Edits to a minibinder against a Chloroflexota aspartyl-tRNA amidotransferase

The binder covers a mostly helical surface of the target, a protein from Chloroflexota annotated as an aspartyl-tRNA amidotransferase, where nonpolar side chains lie among acidic and basic ones. All structures and outcomes described here are computed, and none comes from an experiment.

Target sequence: MALKDKIQENLWAATKRQEKTYVAILRLLLADIKNIEIAEHKPVDDTKVAEIINKQIRRHRESIEAFKQGNRSDLVSQEEAELKILMEFLPKQMSHDEIVAAAHQAIEIVGAKSPNDKGKVMSQLMPQLKGKADGREASDIVSQLLATI

Starting binder: MSLLEEVFRRAEAVVREYGSHDVDPDRFERHYLAYAIAFAIKLGVAVEEVERAAPERYRRFIRRLRQ

Backbone model:
């Protein structure tokens, strides 16, 4: 199930349960998604949705810090409630070991024999990692694995 | 431009990167206030002064967004 569809389904259950903070945050995410789909003239994928969620997480953390410095604990509490919901929808990040395993599989699939095959390996690997792993970490792992072949 | 005006100019610039205030006007205003407080602290403007001015400044900002 696409992350956008998961957000929509949770908006619908939250509406039925009258969970106002959930409804407000999920509407925000869907509005941000729609705005990007309009601007780019194409559907968003899970990678772009995760980027939208991370942007909102960053903004909420900035607001929390500002309100703490302004002694507005009432507004800190409200921001923290929204932040928890945003973090529930952030896709789980791959561990180092999971990235290593995926890189091994990509190497096997493309039949990589030397470091010169890194481009082929990355082309196979990167679609699986979008939104779940750091591309620089994955690139370093692939280079390291290919150096030992 | 006064430092107070610069505080609100910077807050407006940040929240313009958001989508639409129509989705949740209360959160949009809350985040406007949060960034104004953050910039007040950075520029040495009293937070109390920013909080007093924010309601009118926000109304003017919203009117401009609707044009």
């Amino acid at each position: 199930m696409a992350l956008k569809d998961k957000i929509q389904e949770n908006l619908w259950a939250a509406t039925k349960r009258q969970e106002k903070t959930y409804v407000a945050i999920l509407r925000l995410l869907l509005a941000d998604i729609k705005n990007i789909e309009i601007a780019e003239h194409k559907p968003v994928d899970d990678t772009k949705v995760a980027e939208i969620i991370n942007k909102q997480i960053r903004r909420h953390r900035e607001s929390i810090e500002a309100f703490k410095q302004g002694n507005r604990s009432d507004l800190v509490s409200q921001e923290e409630a929204e932040l928890k919901i945003l973090m529930e929808f952030l896709p789980k990040q791959m561990s180092h070991d999971e990235i290593v395993a995926a890189a091994h599989q990509a190497i096997e699939i493309v039949g990589a024999k030397s470091p010169n095959d890194k481009g082929k390996v990355m082309s196979q690997l990167m679609p699986q990692l979008k939104g779940k792993a750091d591309g620089r970490e994955a690139s370093d792992i692939v280079s390291q694995l290919l150096a030992t072949i | 431009m006064s430092l107070l005006e610069e505080v609100f100019r910077r807050a407006e610039a940040v929240v313009r990167e958001y989508g639409s205030h129509d989705v949740d006007p209360d959160r949009f205003e809350r985040h406007y206030l949060a960034y104004a407080i953050a910039f007040a602290i950075k520029l040495g403007v009293a937070v109390e002064e920013v909080e007093r001015a924010a309601p009118e400044r926000y109304r003017r900002f919203i009117r401009r967004l609707r044009q």

The 67-residue binder lays its second helix across target Phe67 and the nearby glutamates. Each mutant is made from, and compared with, the best design so far, called the incumbent. Edits always name binder residues.

1. The edit p.Glu17Trp replaces a first-helix glutamate that grazes target Arg59. The modelled interaction gets weaker. Trp17 finds no steady partner, although binder Arg27 now reaches target Ile25; the indole may add bulk with nothing to rest on.

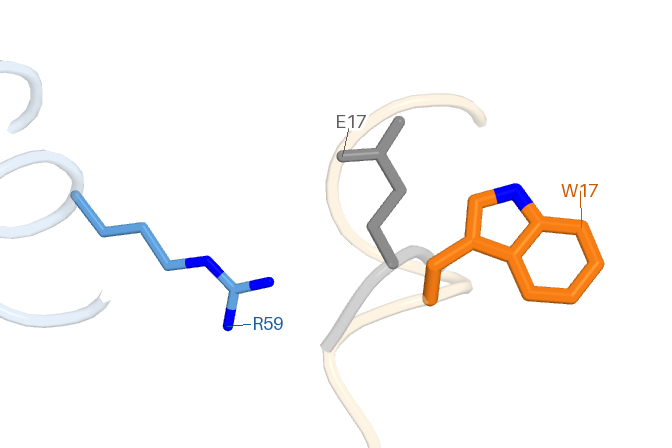
The p.Glu17Trp edit beside target Arg59, with the old side chain gray, the new one orange and target residues blue. Dashes in these pictures mark polar contacts in a single prediction; some don't hold up in repeat predictions, and the text doesn't count them.

2. In p.Arg27Lys/p.Arg30Tyr/p.Tyr35His/p.Glu51Gln, four polar contacts change. Arg27 pairs with target Glu82, Arg30 with Glu79 and Glu82, and Glu51 with Arg72, while Tyr35 hydrogen-bonds to target Glu62. The modelled interaction becomes much weaker, and no reliable binding arrangement emerges. Removing several salt bridges together is a plausible cause.

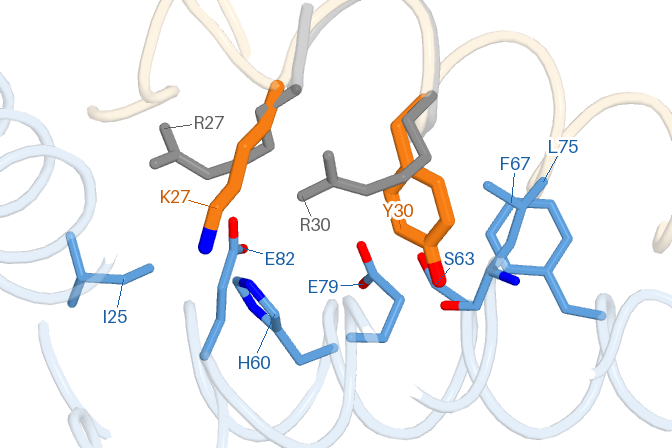
The p.Arg30Tyr and p.Arg27Lys edits, overlaid on the earlier pose, near target Phe67, Glu79 and Glu82.

3. With p.Glu17Asn, the glutamate beside target Arg59 becomes a neutral amide. The modelled interaction is essentially unchanged. Asn17 brushes the same arginine, suggesting that the charge here is dispensable.

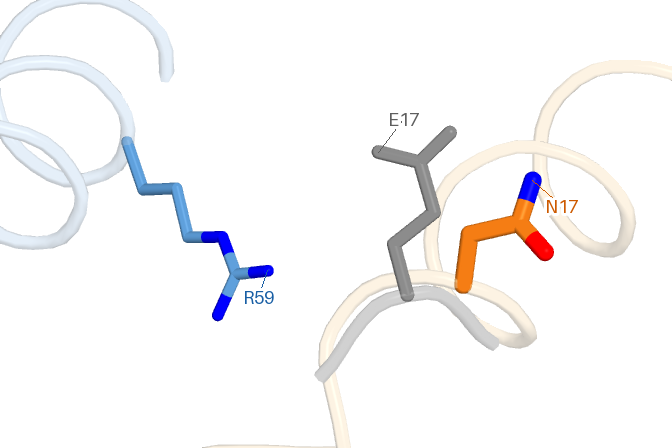
The p.Glu17Asn edit beside target Arg59.

4. The mutant p.Val14Tyr/p.Arg27Trp/p.Ala38Glu/p.Ile41Glu alters Val14, which has no steady contact, and residues meeting target Leu28 and Glu82 (Arg27), Ala66 (Ala38, lightly) and Gln69 (Ile41). A weaker modelled interaction results. Trp27 keeps target Leu28 and Glu41 hydrogen-bonds to target Gln69, but the salt bridges from binder positions 27 and 51 disappear. Glu38 lies near target Glu62, so repulsion may contribute.

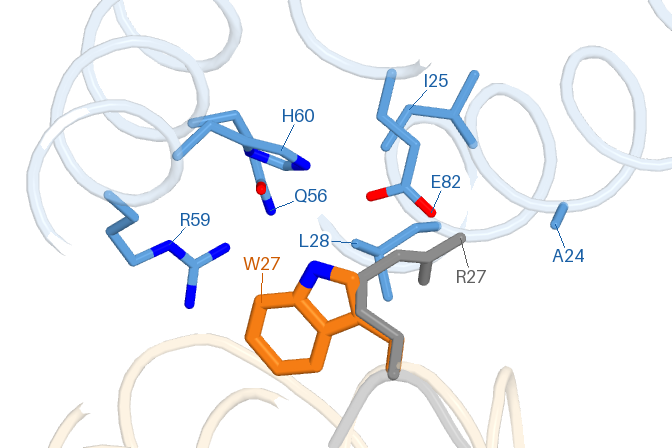
The p.Arg27Trp edit among target Ala24, Leu28, His60 and Glu82.

5. Alone, p.Val14Trp enlarges a first-helix residue with no regular target partner. The modelled interaction weakens sharply. Trp14 merely skims target Glu62, which does not explain the loss; the ring might disturb the binder's own packing.

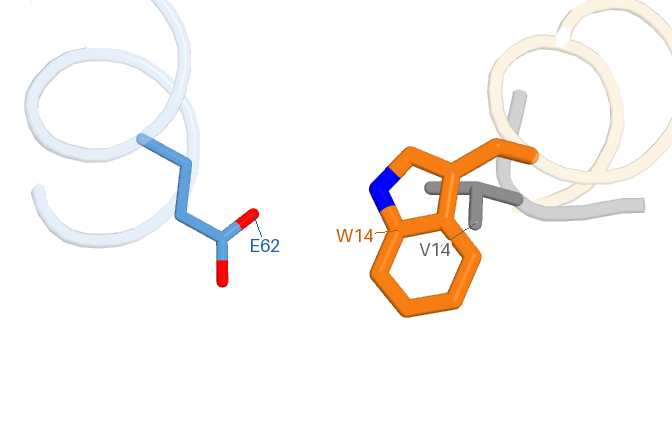
The p.Val14Trp edit beside target Glu62.

6. The edit p.Glu17Asp shortens the acid at the edge of target Arg59. Here the modelled interaction gets weaker. Asp17 makes the same glancing contact as the tolerated asparagine, so the contacts leave the difference unexplained.

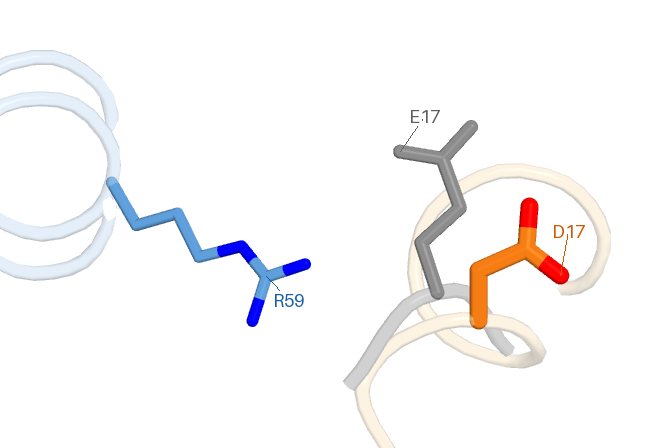
The p.Glu17Asp edit beside target Arg59.

7. In p.Ala34Val, two methyl groups are added to an alanine nestled against target Ser63 and Phe67. The modelled interaction is far weaker, with no dependable placement of the binder. The helices probably approach too closely here for a side chain that branches next to the backbone.

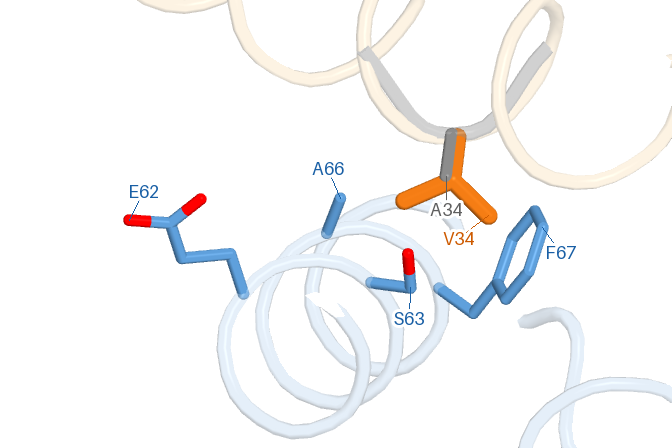
The p.Ala34Val edit, overlaid on the earlier pose, facing target Ser63 and Phe67.

8. The combination p.Arg27Gln/p.Arg30Glu/p.Leu33Ile/p.Ile37Ala changes both arginines that pair with target Glu82 and two residues resting on target Phe67. The modelled interaction gets much weaker, and the complex cannot be placed with confidence. Glu30 would face two target acids and Ala37 would cover less of the ring, though neither effect is isolated.

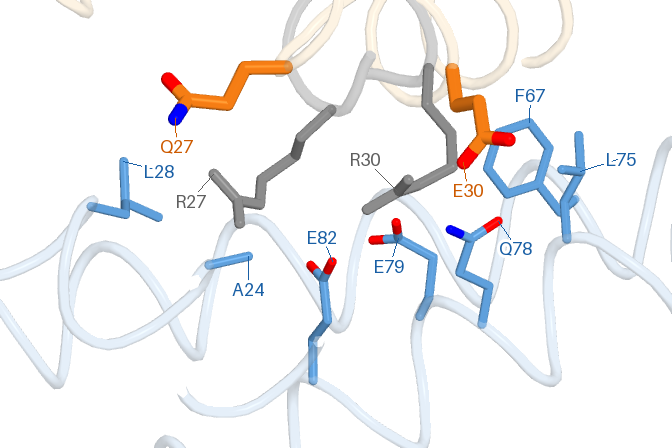
The p.Arg30Glu and p.Arg27Gln edits, overlaid on the earlier pose, near target Leu28, Glu79 and Glu82.

9. In p.Val14Phe/p.Glu17Ala/p.Leu33Tyr/p.Ile41Val, Val14 starts without a steady partner, while the other three meet target Arg59 (faintly), Phe67 and Gln69, respectively. The modelled interaction weakens greatly, leaving no trustworthy arrangement. An aromatic at binder position 14 is one suspect, given mutant 5.

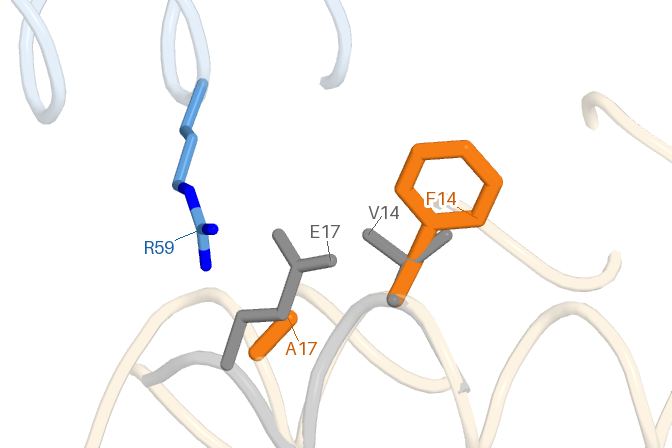
The p.Glu17Ala and p.Val14Phe edits, overlaid on the earlier pose, near target Arg59.

10. The edit p.His31Arg replaces a histidine that lies against target His60 and hydrogen-bonds to target Glu79. The modelled interaction becomes far weaker. Yet Arg31 forms a salt bridge with target Glu79 and hydrogen bonds to His60 and Ser63, while binder Tyr35 stops packing against target Glu62. These contacts hardly explain the result; perhaps the longer side chain fits poorly.

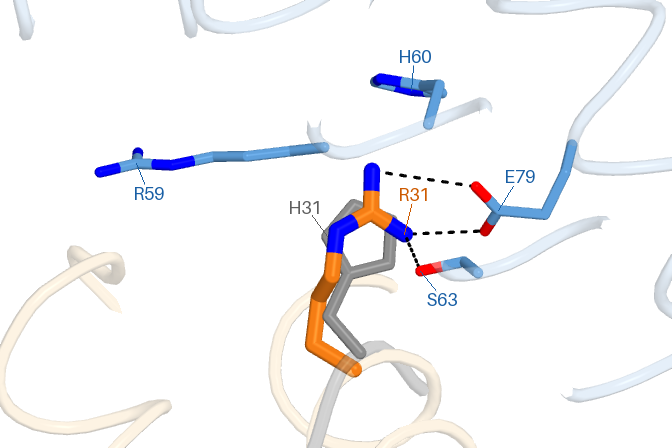
The p.His31Arg edit among target Arg59, His60, Ser63 and Glu79.

11. With p.Arg27Ile, a nonpolar residue replaces the arginine that touches target Leu28 and pairs with target Glu82. The modelled interaction gets stronger, and this mutant becomes the incumbent. Ile27 rests on target Ala24 and Glu82; binder Asp24 also reaches target Ala24, while binder Arg30 leaves target Leu75. Compact packing on this partly nonpolar patch seems worth more than the salt bridge.

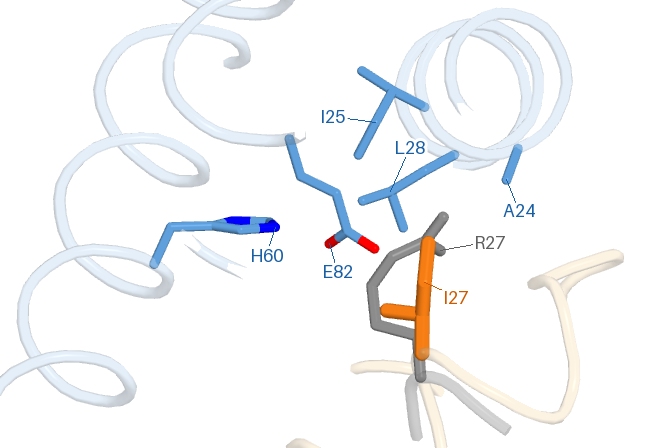
The p.Arg27Ile edit among target Ala24, Ile25, Leu28 and Glu82.

12. On this Ile27 background, p.Tyr18Lys removes a ring lying against target Leu28 and Arg59. The modelled interaction weakens. Lys18 makes only a backbone hydrogen bond to target Arg59, so lost packing and a positive charge near the arginine are likely costs.

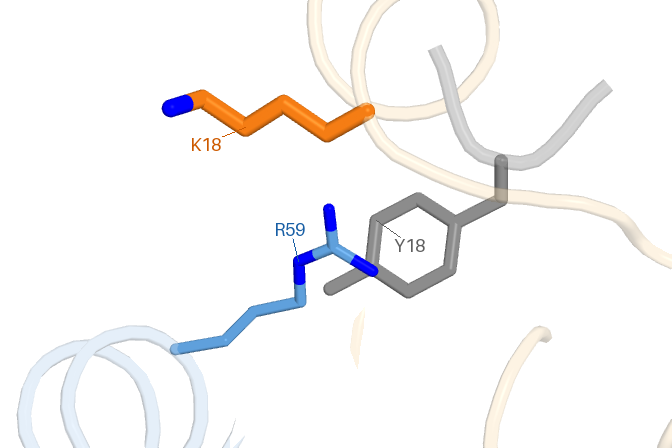
The p.Tyr18Lys edit beside target Arg59, with the old binder overlaid on the new pose.

13. The edit p.Leu33Gln makes one of the residues covering target Phe67 polar. A much weaker modelled interaction follows. Gln33 still touches the ring, but binder Ile27, Arg30 and His31 lose packing against target Glu82, Glu79 and His60, respectively. An amide presumably makes a poor cover for phenylalanine.

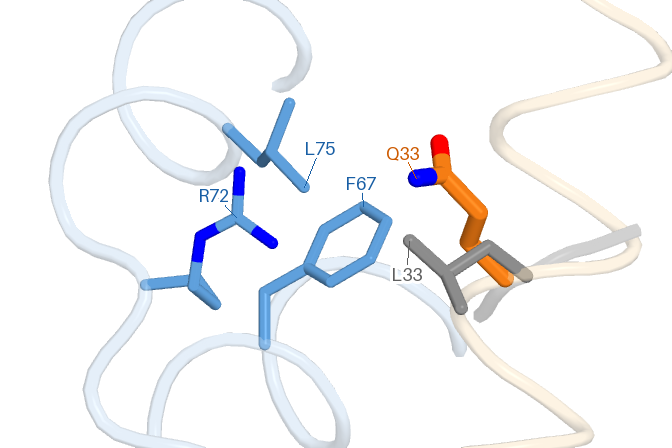
The p.Leu33Gln edit near target Phe67, Arg72 and Leu75.

14. In p.Tyr18Phe/p.Val23Ala/p.Ala34Leu/p.Glu51Asp, the original residues meet target Leu28 and Arg59 (Tyr18), Leu28 (Val23), Ser63 and Phe67 (Ala34), and Arg72 (Glu51). The modelled interaction gets weaker. The binder shifts: Phe18 lies along target Lys55, Gln56 and Arg59, Leu34 keeps only Phe67, and Asp51 loses its partner. Bulk at binder position 34 could drive the movement, but it is not tested separately.

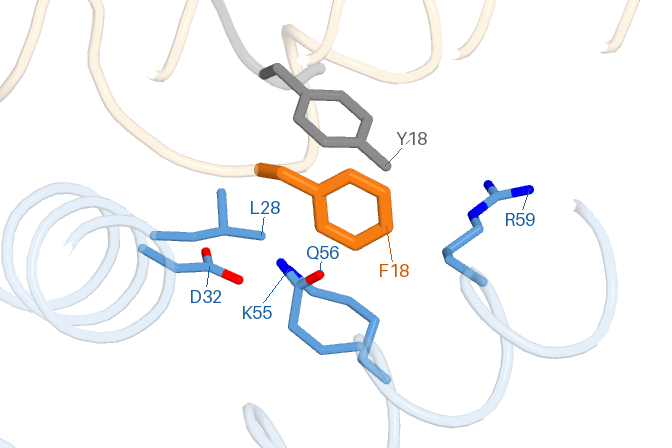
The p.Tyr18Phe edit near target Leu28, Lys55, Gln56 and Arg59.

15. With p.Leu33Phe, the leucine on target Phe67 becomes aromatic. The modelled interaction holds about level, and the incumbent stays. Phe33 touches both target Phe67 and Leu75, suggesting that nonpolar character matters more here than exact shape.

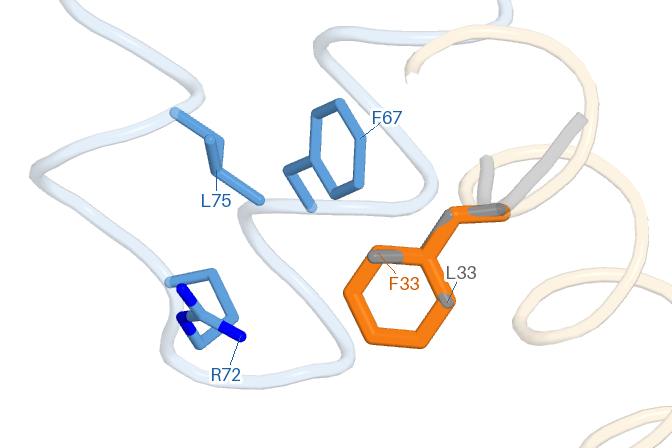
The p.Leu33Phe edit near target Phe67, Arg72 and Leu75.

16. The edit p.Ile41Ser puts a small hydroxyl where isoleucine leans on target Gln69. Little changes in the modelled interaction, so Ile41 is retained. Ser41 hydrogen-bonds to the same glutamine, apparently compensating for the lost packing.

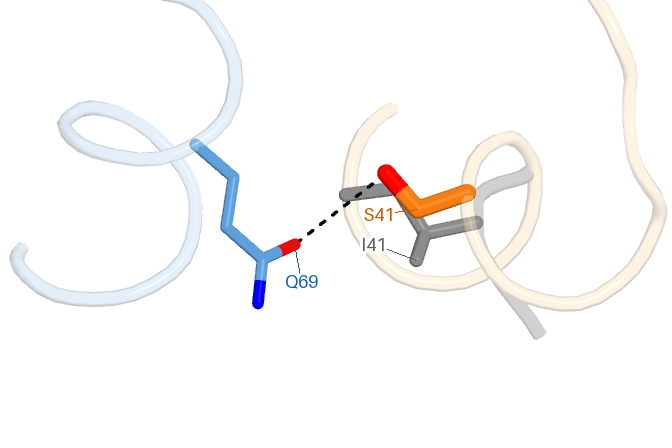
The p.Ile41Ser edit beside target Gln69.

17. The mutant p.Ile27Thr/p.Leu33Lys/p.Tyr35Phe/p.Glu51Met changes the residues meeting target Ala24 and Glu82, Phe67, Glu62, and Arg72, in that order. The modelled interaction is greatly weakened, and the binder's position becomes uncertain. A charge against target Phe67 may be costly, echoing mutant 13, but a hydrogen-bonding hydroxyl and a pairing acid are removed too.

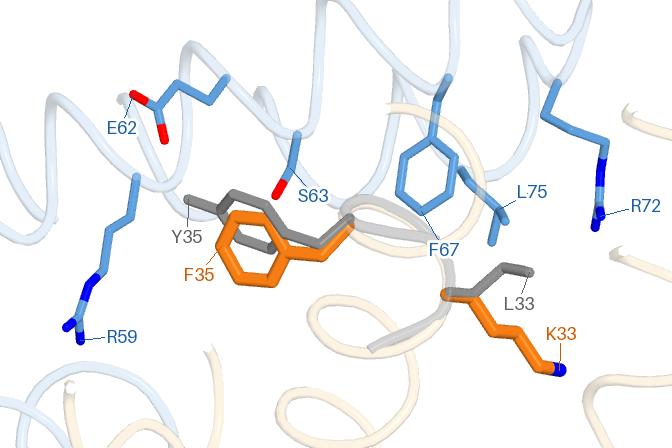
The p.Tyr35Phe and p.Leu33Lys edits, overlaid on the earlier pose, near target Glu62 and Phe67.

18. In p.Ser20Gln/p.His21Phe/p.Val23Ala/p.Arg60Glu, three loop residues and one in the third helix change; only Val23 has a steady partner, target Leu28. The modelled interaction grows stronger, and all four edits are kept. Gln20 joins Ala23 against target Leu28, while Phe21 and Glu60 make no lasting target contact. Fuller cover of the leucine may help, although no single edit can be credited.

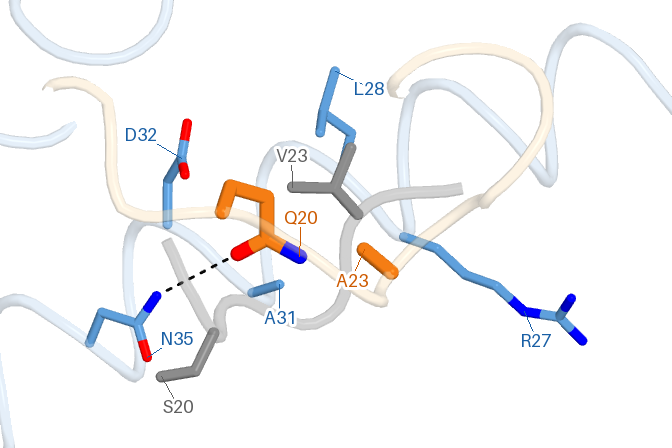
The p.Ser20Gln and p.Val23Ala edits near target Arg27, Leu28 and Ala31, with the old binder overlaid on the new pose.

The best design is therefore p.Ser20Gln/p.His21Phe/p.Val23Ala/p.Arg27Ile/p.Arg60Glu. Its interface is predicted with confidence, and its modelled interaction is far stronger than that of the starting binder.

Final binder: MSLLEEVFRRAEAVVREYGQFDADPDIFERHYLAYAIAFAIKLGVAVEEVERAAPERYREFIRRLRQ

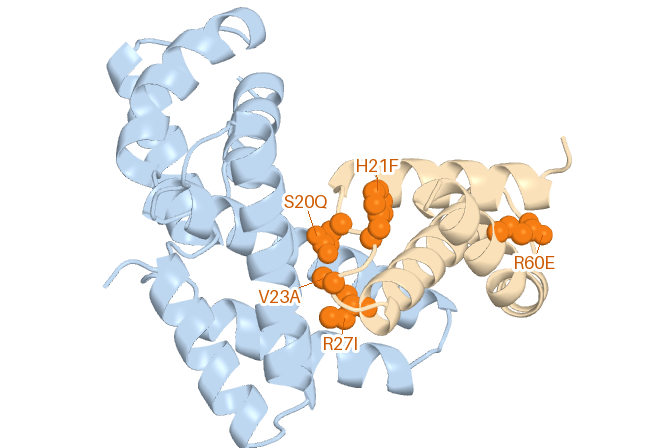
The final complex, with the target pale blue, the binder pale orange and side chains that differ from the start as orange spheres.

The predictions favor a binder that covers two nonpolar patches. Target Phe67 takes binder Leu33, Ala34 and Ile37, with leucine or phenylalanine suiting position 33 and alanine preferred at 34. Target Ala24 and Leu28 favor compact, nonpolar Ile27, with binder Gln20 and Ala23 alongside. Binder Tyr18 and His31, against target Arg59 and His60, are best retained. The design also keeps binder Arg30 paired with target Glu79 and Glu82, Tyr35 with target Glu62 and Glu51 with target Arg72, though these are only ever edited in groups. Binder position 41 accepts isoleucine or serine. The predictions argue against aromatic bulk at binder position 14, tryptophan or aspartate at 17, lysine at 18, arginine at 31, polar side chains at 33 and larger ones at 34.